Target, a YokE-like PH domain-containing protein from Pyramidobacter: MPVSKEVVREQLRKIGPYHKWFTGKERRALPKIIDEGEVIEFLTSGYDGKKNTVLVVATNRRFMVLDSGIVYGSDDRIFPYGKINSIRGERGIFFGKLRISTAGVSGDDVVISWVRKTDIARMISTVSKNIALAKGE

Starting minibinder, the first lead: MESKMAKLLQEMYKEVEEIEKEIEKSGGEVSEEIMKKLRKMVSKFEKEVSEAEKALDENDEEDQSNLYLITEVIKELPKFALKYYIKKLRKQ

Folding the sequences together gives this model.
Amino acid sequence: MPVSKEVVREQLRKIGPYHKWFTGKERRALPKIIDEGEVIEFLTSGYDGKKNTVLVVATNRRFMVLDSGIVYGSDDRIFPYGKINSIRGERGIFFGKLRISTAGVSGDDVVISWVRKTDIARMISTVSKNIALAKGE
Amino acid sequence: MESKMAKLLQEMYKEVEEIEKEIEKSGGEVSEEIMKKLRKMVSKFEKEVSEAEKALDENDEEDQSNLYLITEVIKELPKFALKYYIKKLRKQ
């Protein structure tokens, strides 16, 4: 169910003012994607090596990698926390990288590069907490 | 569907990845030759971004996001080179 733009705007203000401005189209789609009662806990931006920049969103319910295709096409990478095995981060010399392993037999991790190094630890902490909660830990 | 800015983003991603692999092969050590490659790459992309920006549609939000990310990467690479160079001088 969609939520109001005001609800999402207030949630984003609480997170911080500068993490996500270069994925504005994806951020403006959030009211249509976020369910009633769902809370955005952290987000950042990066690049997955494909076409356009991506917005990486952790809510209290699910982890999402959004680009313009999510709004209009087939690039749907929305993962309930119960479907995530682990999230790993690398702070690297230049940039941070997030690697997400999902449940299944596939060897294909979701890899998001060029993430601000200062966002890596908070994203890992946020997602790991929610994975533990989803799995009854 | 691929714009000039999206192609430039992909190209820069590949070149940065190549330099990162060279650093990994050297055991994490950034040589003077790697620093030279970094400076050359930054100079190249500063020019290419400047040219691509002249043709950029201000209302194309995807390309504006691509431009911003490219610009952020270009800013960060010289900062890294400076940090490594300063650390090297202190060890000498």
């Amino acid at each position: 169910m969609p939520v109001s733009k005001e609800v999402v705007r207030e949630q984003l203000r609480k997170i911080g003012p500068y993490h996500k401005w270069f994925t504005g189209k994806e951020r403006r789609a959030l009211p249509k994607i976020i369910d009633e009662g769902e809370v955005i806990e952290f987000l950042t931006s990066g690049y997955d090596g494909k076409k356009n920049t991506v917005l990486v969103v952790a809510t209290n319910r699910r982890f999402m990698v959004l680009d313009s295709g999510i709004v209009y096409g087939s690039d749907d990478r929305i993962f309930p926390y119960g479907k995530i095995n682990s999230i790993r981060g690398e702070r690297g010399i230049f940039f941070g990288k997030l690697r997400i392993s999902t449940a299944g037999v596939s060897g294909d991790d979701v890899v998001i590069s060029w993430v601000r190094k200062t966002d890596i630890a908070r994203m890992i902490s946020t997602v790991s907490k929610n994975i533990a909660l989803a799995k009854g830990e | 569907m691929e714009s000039k800015m999206a192609k430039l983003l992909q190209e820069m991603y590949k070149e940065v990845e190549e330099i990162e692999k060279e650093i990994e092969k050297s055991g994490g050590e950034v040589s003077e030759e790697i620093m030279k490659k970094l400076r050359k790459m930054v100079s190249k992309f500063e020019k290419e971004v400047s040219e691509a920006e002249k043709a950029l549609d201000e209302n194309d939000e995807e390309d504006q996001s691509n431009l911003y990310l490219i610009t952020e990467v270009i800013k960060e690479l010289p900062k890294f080179a400076l940090k490594y160079y300063i650390k090297k001088l202190r060890k000498q």

The target site includes the strand residue Tyr47, loops bearing Phe22, Ile93, Phe94, Phe95 and Trp114, and basic residues such as Lys25, Arg28 and Lys97. The binder faces it mainly with helices 1 and 3, and all mutations are in the binder. Every structure and binding effect here is computed, not measured.

Problem. What is the expected binding outcome of Glu61Asp with Leu69Ala, relative to the current lead?

Solution. Likely much impaired. In helix 3, Glu61 forms a salt bridge with target Arg28, and Leu69 lies against target Phe22, Tyr47, Thr53 and Trp114. The mutant cannot be placed reliably on the target. Aspartate shortens the charge's reach and alanine may leave a cavity, so either could be responsible.

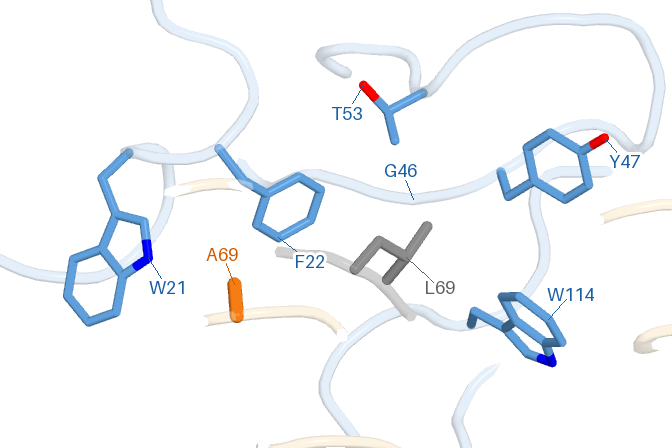
Leu69Ala, overlaid on the earlier pose near target Phe22, Tyr47, Thr53 and Trp114, with the old side chain gray, the new one orange and the target blue. Each close-up shows one of several predicted models, with close polar atoms joined by dashes; the text goes by what most predictions agree on, which may be fewer bonds.

Problem. Does Glu20Ile raise, lower or preserve binding?

Solution. It lowers predicted binding sharply. Glu20, in helix 1, rests against target Phe94, and with isoleucine no dependable pose emerges. An aromatic neighbor might seem to invite a hydrophobic residue, but this spot may need a polar group.

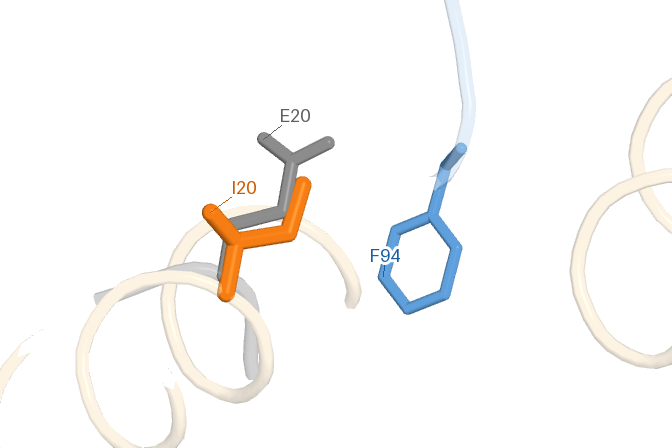
Glu20Ile, overlaid on the earlier pose beside target Phe94.

Problem. What happens to binding when the binder carries Glu20Phe?

Solution. It is predicted to deteriorate greatly. Phenylalanine could in principle stack on target Phe94, which the glutamate touches, yet the binding mode becomes uncertain. With isoleucine faring similarly, the lost carboxylate is a plausible common cause.

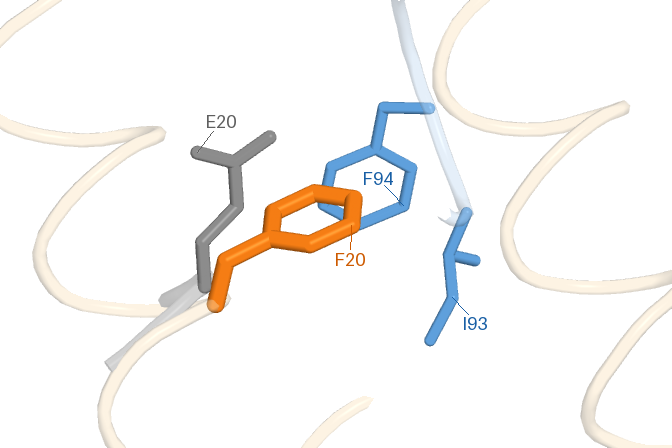
Glu20Phe, overlaid on the earlier pose near target Ile93 and Phe94.

Problem. Would I regret ordering Met1Phe, Tyr68Arg and Glu76Leu together?

Solution. Probably, as predicted binding gets far worse. Met1 has no lasting target contact. In helix 3, Tyr68 leans on target Trp21 and Phe22, while Glu76 only grazes target Phe95. The mutant has no trustworthy pose. Trading an aromatic ring for a positive charge near a basic surface is suspect, but is not tested alone.

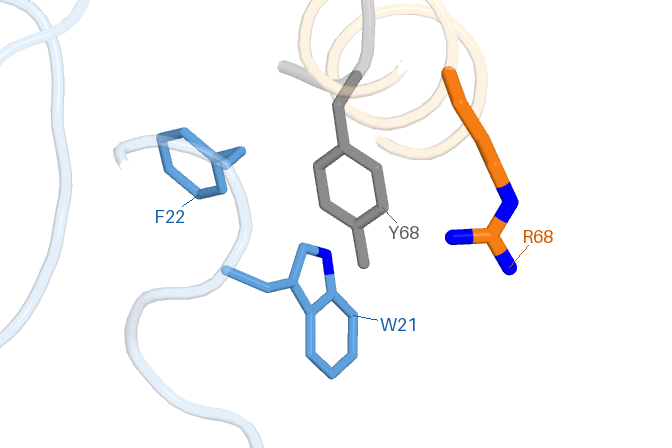
Tyr68Arg, overlaid on the earlier pose near target Trp21 and Phe22.

Problem. Does Met12Ile make a better or a worse binder?

Solution. Neither; predicted binding stays comparable, and the current lead is kept. Both side chains reach from helix 1 to target Trp114, although binder Leu69 loses touch with target Tyr47. Either hydrophobic shape seems adequate against the tryptophan.

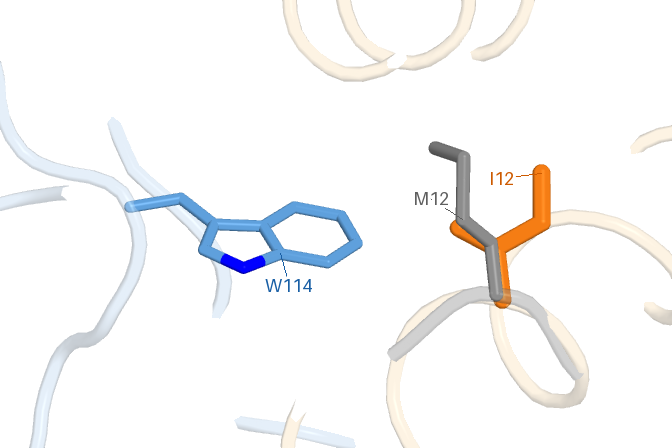
Met12Ile beside target Trp114.

Problem. How is Leu9Tyr expected to compare with the current lead?

Solution. It is likely to be severely impaired. Leu9, in helix 1, nestles against target Tyr47 and Trp114, and the tyrosine mutant finds no convincing placement. A larger, rigid ring may not fit where leucine does.

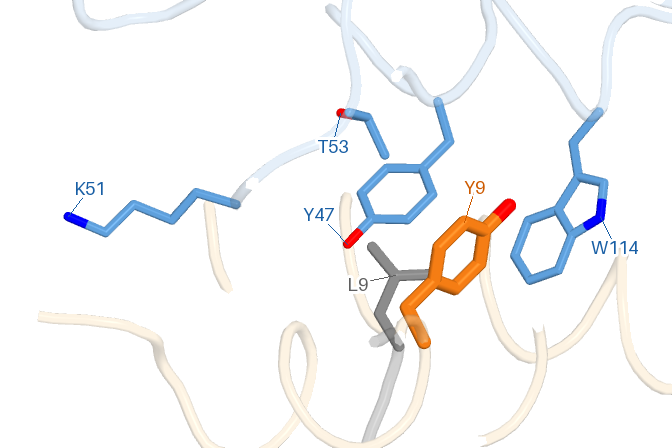
Leu9Tyr, overlaid on the earlier pose near target Tyr47, Lys51, Thr53 and Trp114.

Problem. Is binding raised, lowered or preserved by Glu20Leu, Ile23Leu and Glu61Gln together?

Solution. It is lowered greatly in the prediction, and the pose is unresolved. The mutations put another hydrophobic residue beside target Phe94, reshape the side chain touching target Ile93 and Phe94, and remove the charge paired with target Arg28. The earlier position 20 mutants suggest Glu20Leu could suffice, though the others may contribute.

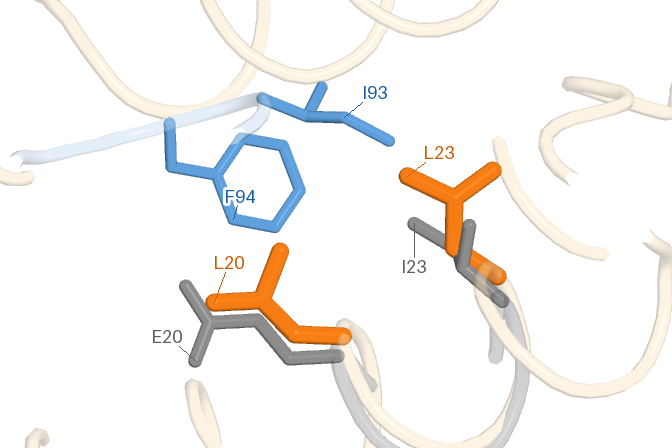
Glu20Leu and Ile23Leu, overlaid on the earlier pose near target Ile93 and Phe94.

Problem. What becomes of binding with Tyr13Glu?

Solution. It is predicted to deteriorate. Tyr13, in helix 1, contacts target Tyr47, Gly49, Ser113 and Trp114, and hydrogen-bonds to Ser113. Glutamate keeps that bond and the aromatic neighbors but loses the packing on Gly49 and Ser113. Binder Glu20 gains contact with target Ile93 and a hydrogen bond to the Phe94 backbone, evidently without compensating. A flexible, charged side chain may suit this aromatic patch less well than a ring.

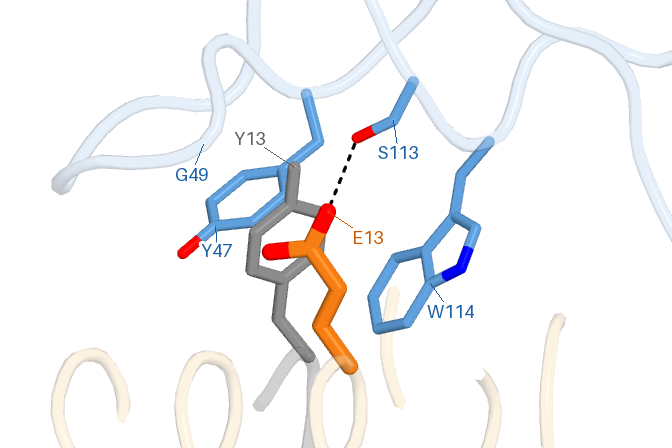
Tyr13Glu among target Tyr47, Gly49, Ser113 and Trp114.

Problem. Would ordering Tyr13His be cause for regret?

Solution. No, it improves predicted binding and becomes the current lead. Histidine touches target Tyr47 and Trp114 and hydrogen-bonds to target Ser113, while binder Leu69 loses contact with Tyr47. Position 13 thus has the same partners as with glutamate, so contacts alone do not explain the gain. A compact, largely neutral ring may fit better than either tyrosine or a carboxylate.

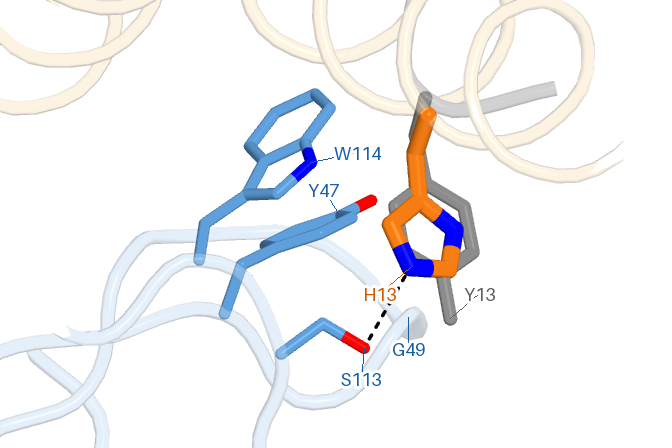
Tyr13His among target Tyr47, Gly49, Ser113 and Trp114.

Problem. Do Leu69Lys and Glu76Thr together give a better or a worse binder?

Solution. A better one, by prediction, and both join the current lead. Lysine keeps the leucine's contacts with target Thr53 and Trp114, and adds hydrogen bonds to the target's Ser45 side chain and the backbones of Ser45 and Trp114. Its hydrocarbon stem can pack like leucine while its amine reaches polar groups. Thr76 touches target Phe95, as the glutamate does in the previous lead. Binder Asn66 gains a hydrogen bond to target Thr53, while binder Val16, Glu62 and Phe80 lose some packing. The lysine offers the clearest explanation, but its share cannot be separated from the threonine's.

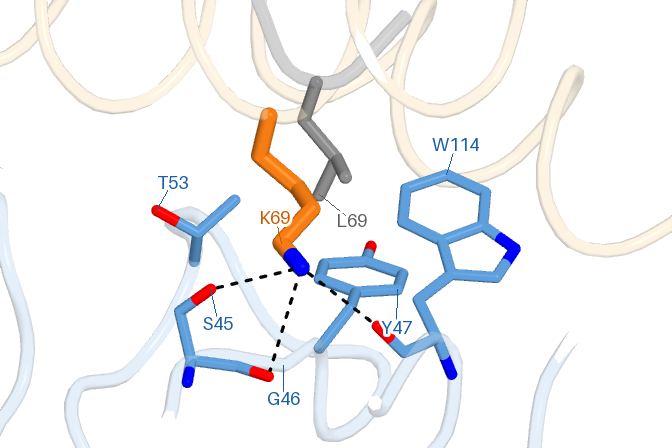
Leu69Lys among target Ser45, Gly46, Tyr47, Thr53 and Trp114.

Problem. What binding outcome is expected from Glu2Met, Glu20Asp and Glu61Pro together?

Solution. Likely far poorer than the current lead's, with no reliable pose. Glu2, near the binder's tip, has no persistent target contact. Aspartate shortens the acid beside target Phe94. Proline removes the salt bridge from Glu61 to target Arg28, may disturb its contact with target Lys25, and constrains the backbone of helix 3. This mutant alone cannot apportion the damage.

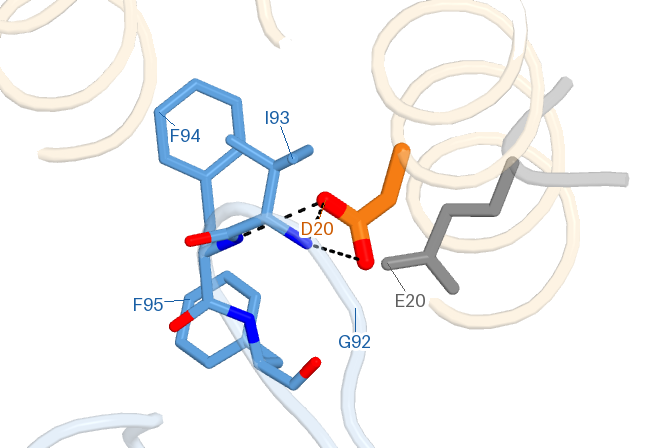
Glu20Asp near target Gly92, Ile93, Phe94 and Phe95.

Problem. Do Glu20Asp, Glu24Gln and Glu46Arg together raise, lower or preserve binding?

Solution. They raise predicted binding, and all three enter the current lead. Where Glu20 only touches target Phe94, Asp20 sits against target Gly92, Ile93 and Phe94 and hydrogen-bonds to the backbones of the latter two. A short carboxylate is well suited to accepting bonds from a loop's amides, which hydrophobic side chains cannot do. Gln24 adds contact with target Ile93, while position 46, in helix 2, has no stable target contact before or after. No mutation is isolated, but the previous mutant's drop now seems more likely to involve Glu61Pro or Glu2Met.

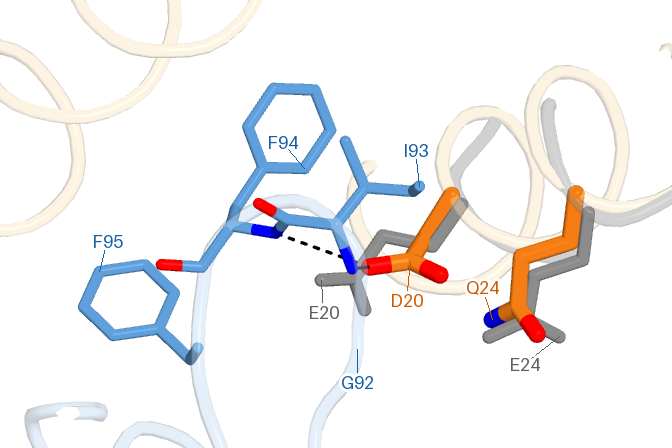
Glu20Asp and Glu24Gln near target Gly92, Ile93, Phe94 and Phe95.

Problem. What happens to binding when the binder carries Gln10Val?

Solution. It is predicted to fall steeply, leaving the pose in doubt. Gln10, in helix 1, only brushes target Tyr47, Gly49 and Lys50, so its contacts hardly account for this. Valine favors helices less and cannot form the hydrogen bond to the target's Lys50 backbone seen in the starting design; either might matter.

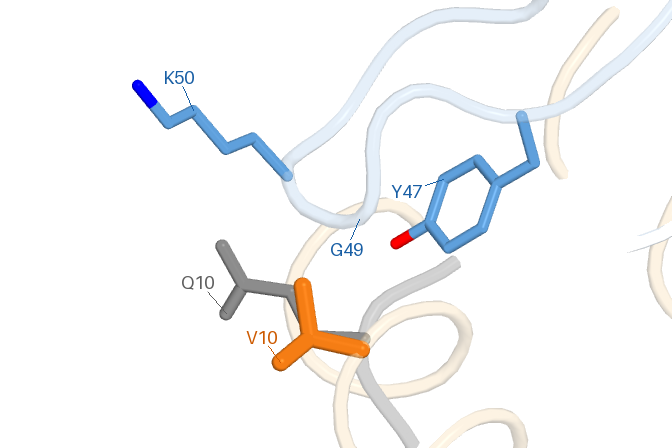
Gln10Val near target Tyr47, Gly49 and Lys50.

Problem. Would I regret ordering Ile23Phe?

Solution. Probably, since predicted binding is much worse. Ile23, in helix 1, fits against target Ile93 and Phe94, and the mutant settles into no credible pose. The bulkier ring may crowd the loop that binder Asp20 holds.

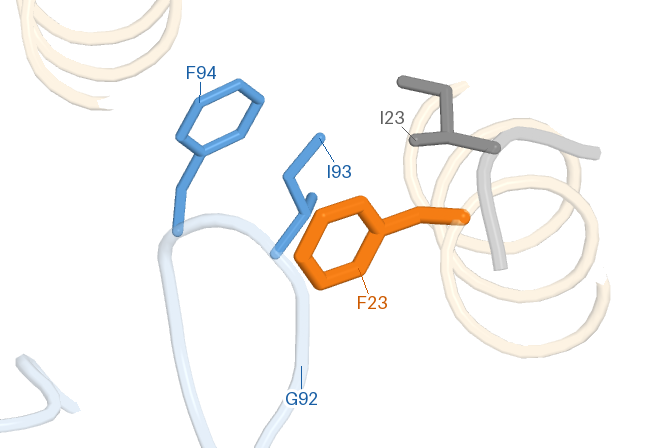
Ile23Phe near target Gly92, Ile93 and Phe94.

Problem. Is the binder better or worse with Glu61Pro and Tyr68Glu?

Solution. Far worse, as modelled. Pro61 gives up the salt bridge to target Arg28 and merely skims target Lys25. In the current lead, Tyr68 lies on target Trp21 and Thr23 and hydrogen-bonds to the backbones of target Lys20 and Trp21; Glu68 keeps no steady hold. Binder Ser65 and Asn66 also lose hydrogen bonds to target Glu26 and Asn52, respectively. Helix 3 appears to loosen, and small gains at binder Gln10 and His13 do not make up for it. Either mutation could be responsible.

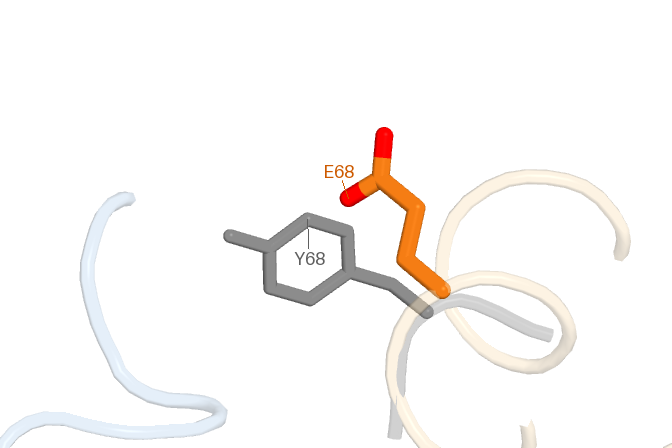
Tyr68Glu, with the old binder overlaid on the new pose and no target residue close enough to draw.

Problem. What is the expected outcome of Gln10Asp with Glu62Leu?

Solution. Binding is likely impaired. Asp10 keeps only a faint touch on target Tyr47, losing those on Gly49 and Lys50. In helix 3, the backbone of Glu62 hydrogen-bonds to target Lys25, whereas Leu62 instead contacts target Gly69. Shortening one side chain and removing an acid near a lysine could each carry a cost.

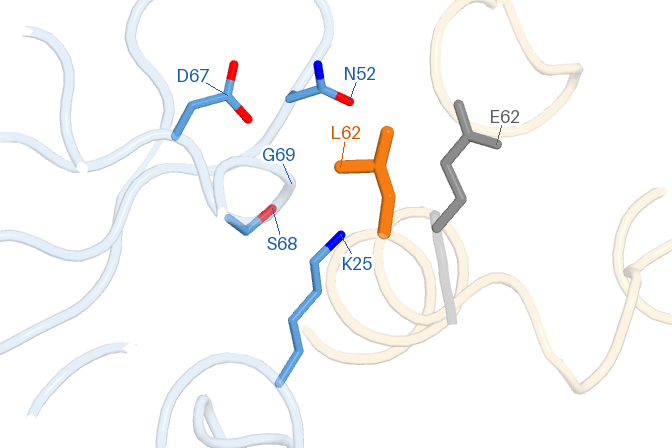
Glu62Leu near target Lys25, Asn52, Asp67, Ser68 and Gly69.

The best design carries Tyr13His, Glu20Asp, Glu24Gln, Glu46Arg, Leu69Lys and Glu76Thr, and is predicted to bind far better than the start, with a confidently modelled interface.

Final sequence: MESKMAKLLQEMHKEVEEIDKEIQKSGGEVSEEIMKKLRKMVSKFRKEVSEAEKALDENDEEDQSNLYKITEVIKTLPKFALKYYIKKLRKQ

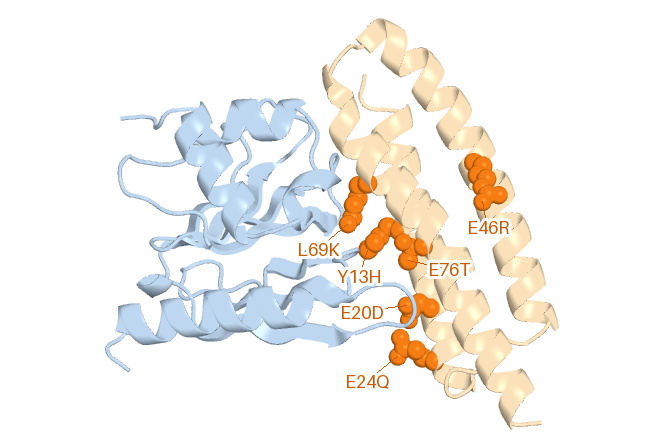
The final complex, with the target pale blue, the binder pale orange and the side chains that differ from the start as orange spheres.

Around target Tyr47 and Trp114, the predictions favor binder leucine at 9, methionine or isoleucine at 12, and histidine at 13, bonded to target Ser113. Lysine at 69, introduced alongside Thr76, combines packing with hydrogen bonds. At the target's Gly92 to Phe95 loop, they favor binder aspartate at 20 to engage the backbone, supported by Ile23 and Gln24.

They also favor keeping binder Gln10 and, on evidence from combined mutations only, Glu61 opposite target Arg28, Glu62 near target Lys25, and Tyr68 against target Trp21. They disfavor hydrophobic residues at binder position 20, aromatic rings at 9 and 23, glutamate at 13 and valine at 10. Even beside this target's aromatic residues, the modelled preference is for close fit and well-placed polar groups over added hydrophobic bulk.